Mutations in a minibinder against an HTH luxR-type domain-containing protein

Target, an HTH luxR-type domain-containing protein from Bacteroidota (possibly one domain of it): MSNVSVENQLSATLLEQTFSIEECNDIETFKKLVAGYVSLDQCVAVLSDFQADCSYIYAGNFGKVFGLPAENSVIDSAFEECIFTKIHPDDLIERHILELNYFQYLKTLPYQDSHKYSTSSRIRTQNTLENCAYINHRTIYLKSFSNGSVWLALCLYAPSADIQPRLGIDGKIVNIETGEIIATEEYKHYQQTLLSKRELEILTLVAKGSNSSQIASQLNISVYTVRRHRQNIIEKMKVANTTEAVKTAMVMGIISI

Starting design, a 63-residue minibinder: SESKRLQEEFERYADQAYDLGHERSRSGPLSEEERKKKVIFDEILEKMLRLLPKIRKAMQLEQ

The site combines a helical surface (target F30, L33, Y37 and L40) with neighboring strands (target R138, L142, K143 and L156) and loops. Binder helix 3 supplies most of the starting contacts, helped by helices 1 and 2. All structures and binding outcomes here are computed predictions, not measurements. Each round starts from and is compared with the working design, the best so far. Residues belong to the binder unless marked as the target's.

In round 1, with F10->Y and P53->S, the modelled complex seems more loosely bound. Y10 keeps its contact with target L33 and adds a hydrogen bond to that residue's backbone, while S53 still meets target H115. Elsewhere, R24 loses its contacts with target L40 and D41. Neither mutation can be blamed alone, and both are dropped.

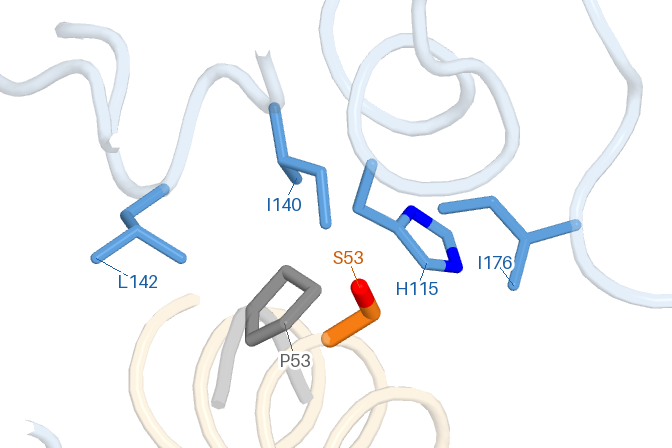
P53->S beside target H115, I140, L142 and I176, with the old side chain gray, the new one orange and target residues blue. The close-ups each come from a single predicted structure, whose polar contacts are dashed; some don't hold up in repeat predictions, and the text doesn't count them.

In round 2, R56->G is predicted to make the design bind far better. R56 lies against target F30 and K143, its positive charge close to the lysine's, whereas glycine only grazes them. Relief of repulsion, and perhaps of crowding, probably outweighs glycine's usual cost in a helix. Y18 also gains contact with target L40 as R24 loses it. G56 enters the working design.

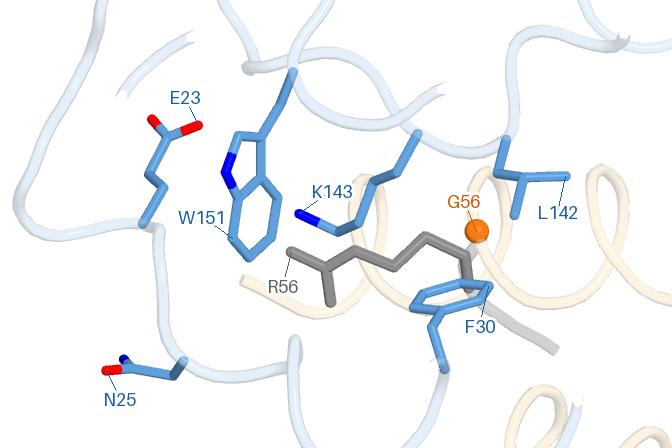
R56->G with target F30, L142 and K143 among its neighbors.

With S25->L and R26->N in round 3, predicted binding improves. Position 25 has no steady target contact before or after. R26 has none either, but N26 hydrogen-bonds to the backbone of target L40 and rests against target Q42. H22 also gains a hydrogen bond to the backbone of target S39. These bonds plausibly anchor helix 2, though the mutations are not tested separately. Both are carried forward.

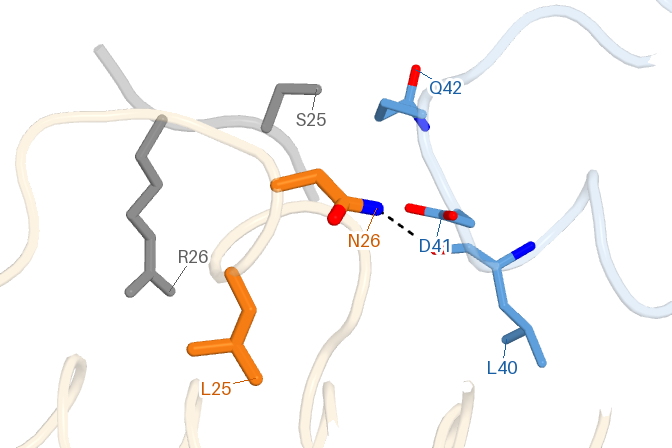
S25->L and R26->N near target L40, D41 and Q42, with the old binder laid onto the new pose.

In round 4, L52->S and G56->I send predicted affinity sharply down. L52 touches target L33 and L142, while the small, polar serine reaches only the former. I56 presses against target T29 and F30, and neighboring I55 loses the latter. Lost hydrophobic packing, renewed bulk at position 56, or both may be responsible. Neither mutation is kept.

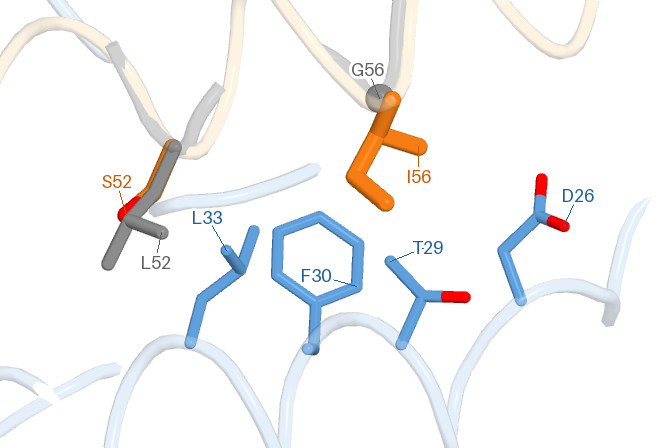
L52->S and G56->I near target D26, T29, F30 and L33, with the old binder laid onto the new pose.

With N26->E and I55->R in round 5, the modelled complex seems far more loosely bound. The variant cannot be placed reliably on the target, so its contacts are unknown. Arginine would bring a charge to where I55 meets the nonpolar target F30 and L33, and glutamate might forfeit the hydrogen bond of N26. The working design stands.

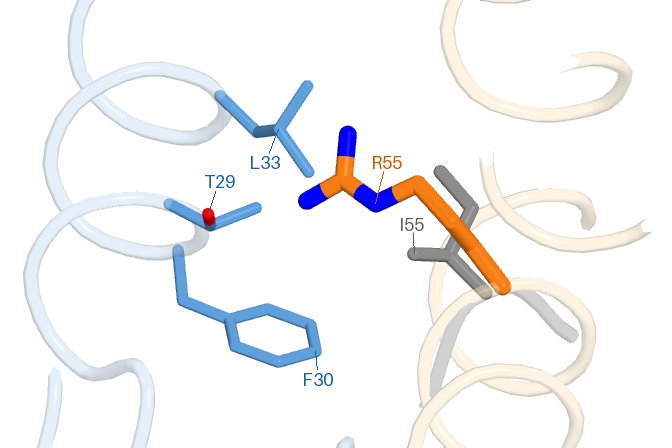
I55->R near target T29, F30 and L33, with the variant laid onto the earlier design's pose.

In round 6, N26->D and L52->F are expected to make the design bind worse. Aspartate lacks asparagine's amide donor and loses the hydrogen bond to the backbone of target L40. F52 keeps the leucine's partners and adds target V34, Y37 and L154. The larger ring either fails to offset the lost bond or carries a cost itself, and the pair is discarded.

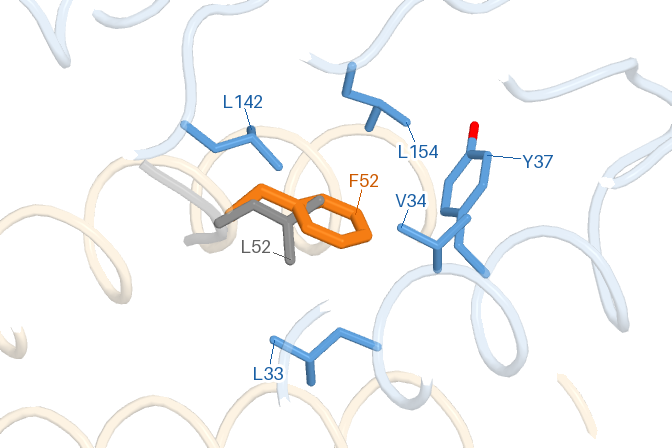
L52->F among target L33, V34, Y37, L142 and L154.

With F10->Y and L49->I in round 7, predicted binding is essentially unaffected. Y10 again bonds to the backbone of target L33, and I49, like leucine, sits against target Y37 and L156. This apparent tolerance of tyrosine hints that P53->S is the costly mutation in round 1, although the backgrounds differ. Neither mutation is adopted.

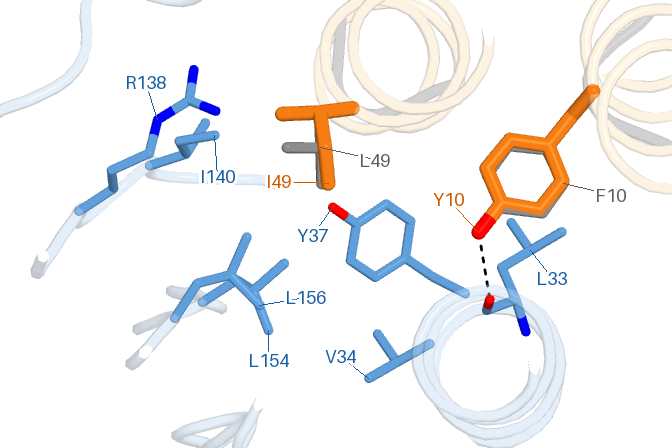
F10->Y and L49->I with nearby target residues including L33, Y37 and L156.

In round 8, F41->I and L45->K lower predicted affinity. Position 41 gives up a marginal contact with target L40. K45 retains the leucine's contacts with target Y37, L40 and D41 and forms a salt bridge with the aspartate. However, H22 and N26 lose their hydrogen bonds to the target backbone, and Y18 leaves target L40, which may outweigh the new charge pairing. Both mutations are dropped.

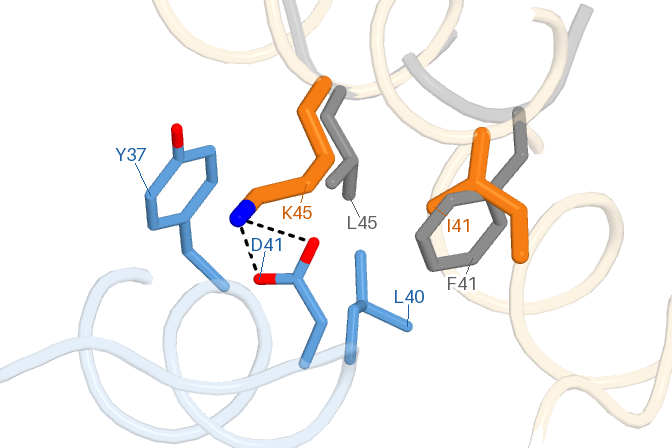
F41->I and L45->K near target Y37, L40 and D41.

With K4->E in round 9, the modelled complex seems about as tightly bound. This helix 1 position has no lasting target contact with either charge, which likely explains the indifference. K4 stays.

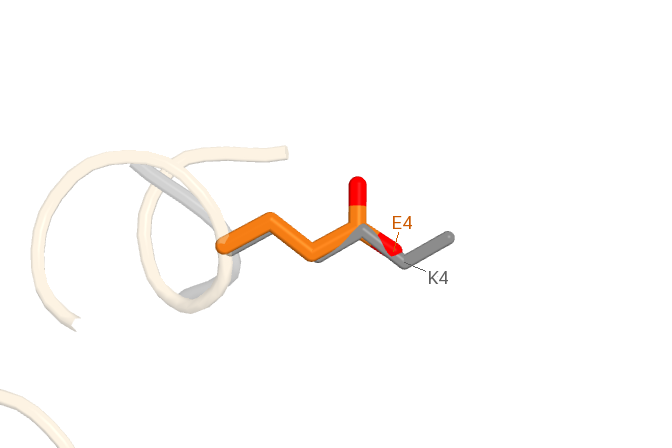
K4->E, with no target residue close enough to be drawn.

In round 10, L45->K and M48->I are predicted to make the design bind worse. K45 again forms a salt bridge with target D41, but both mutated positions lose target L40 while keeping target Y37. The hydrogen bond from H22 to target S39 disappears again. Both K45 variants thus fare worse, suggesting that leucine better suits this largely nonpolar patch, though lysine is never tested alone. The working design is unchanged.

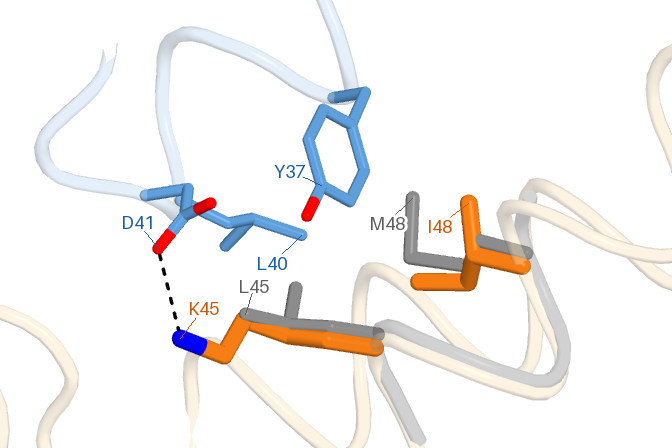
L45->K and M48->I near target Y37, L40 and D41.

With Q60->Y in round 11, computed binding hardly changes. Glutamine hydrogen-bonds to the backbone of target F145 and touches target S146, whereas tyrosine lies against both and against target Y111. Trading a hydrogen bond for aromatic packing appears roughly even, and Q60 remains.

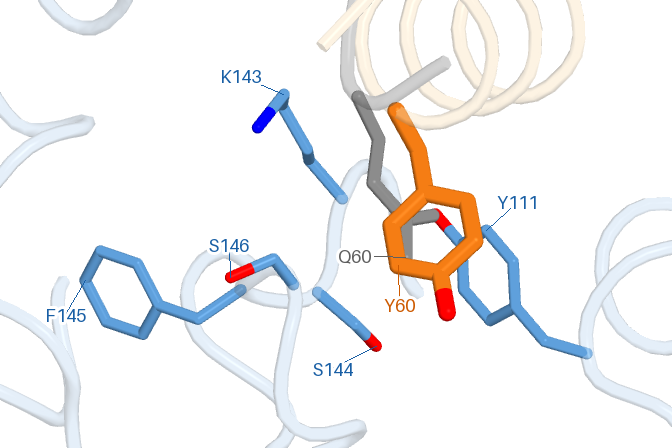
Q60->Y beside target Y111 and K143 through S146.

In round 12, Q7->G leaves predicted affinity about level. Q7 only brushes target T29 and L33, so little seems to be lost when glycine removes that contact. The mutation is not retained.

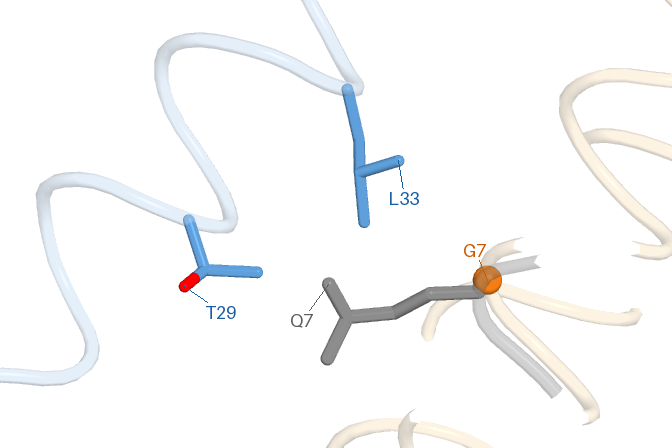
Q7->G near target T29 and L33.

With K57->Y and L61->Q in round 13, the modelled complex seems about as tightly bound as before. K57 touches target Y111, and tyrosine extends the contact to target Q112 and H115. Position 61 skims target Y111 in either form, while L52 loses target L142. The added contacts bring no evident net benefit, and neither mutation is kept.

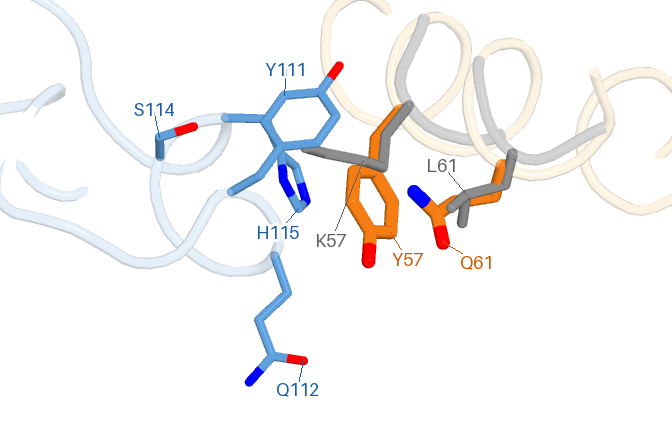
K57->Y and L61->Q near target Y111, Q112, S114 and H115.

In round 14, Q7->E and K57->F are expected to make little difference to binding. E7 settles against target T29, which glutamine only grazes, and F57 reaches the same target residues as Y57. The contacts do not explain why this extra packing fails to help. Both mutations are set aside.

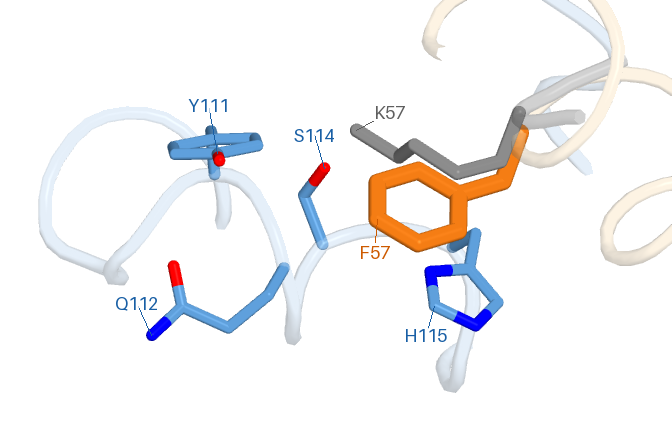
K57->F near target Y111, Q112, S114 and H115.

With Q7->V in round 15, predicted binding is much the same. Valine makes firmer nonpolar contact with target L33 than glutamine does, but the similar outcomes with glycine and glutamate suggest that position 7 is peripheral. Q7 stays.

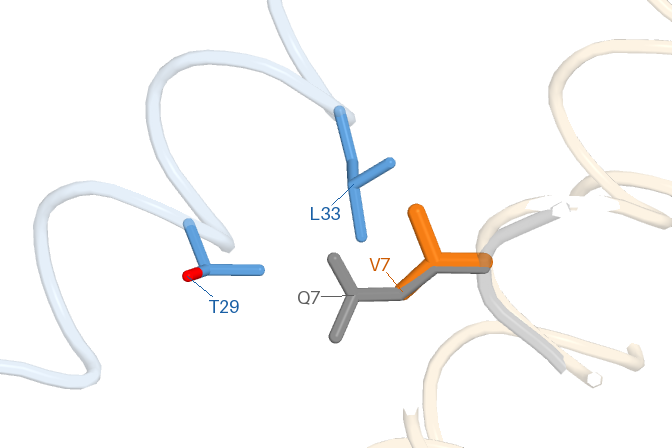
Q7->V near target T29 and L33.

The best design of the series is that of round 3, which carries S25->L, R26->N and R56->G and is predicted to bind far better than the start, with a confidently modelled interface: SESKRLQEEFERYADQAYDLGHERLNSGPLSEEERKKKVIFDEILEKMLRLLPKIGKAMQLEQ

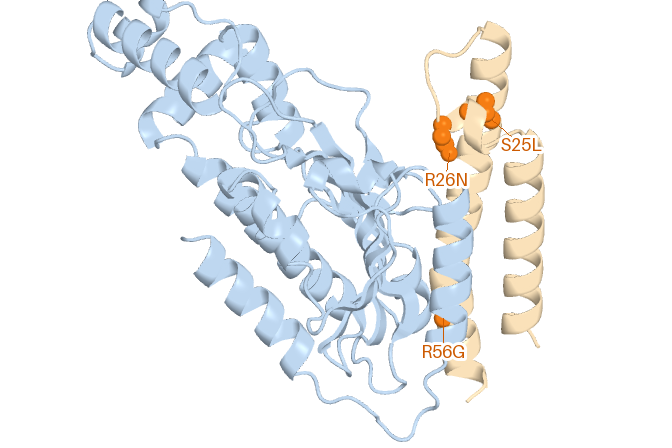
The whole final complex, with the target pale blue, the binder pale orange and side chains that differ from the start as orange spheres.

For this target, the predictions favor a nonpolar face on helix 3, with L45, M48, L49, L52, P53 and I55 covering target F30, L33, Y37, L40, I140, L142 and L156. F10, A17 and Y18 extend this face from helix 1. Of the residues tried at position 56, beside target K143, glycine fares best. Polar groups line the edges: H22 and N26 hydrogen-bond to the backbone of target S39 and L40, and R50 to that of target I176. E46 and K54 form salt bridges with target R138 and E177, although no mutation tests these pairs.

The predictions disfavor arginine at position 56. On the weaker evidence of paired mutations, they also disfavor positive charge at 45 or 55, acidic residues at 26, isoleucine at 56, and replacing L52 or P53. Positions 4, 7, 57, 60 and 61 tolerate the substitutions tried, but extra contacts at the periphery bring no clear gain in predicted affinity.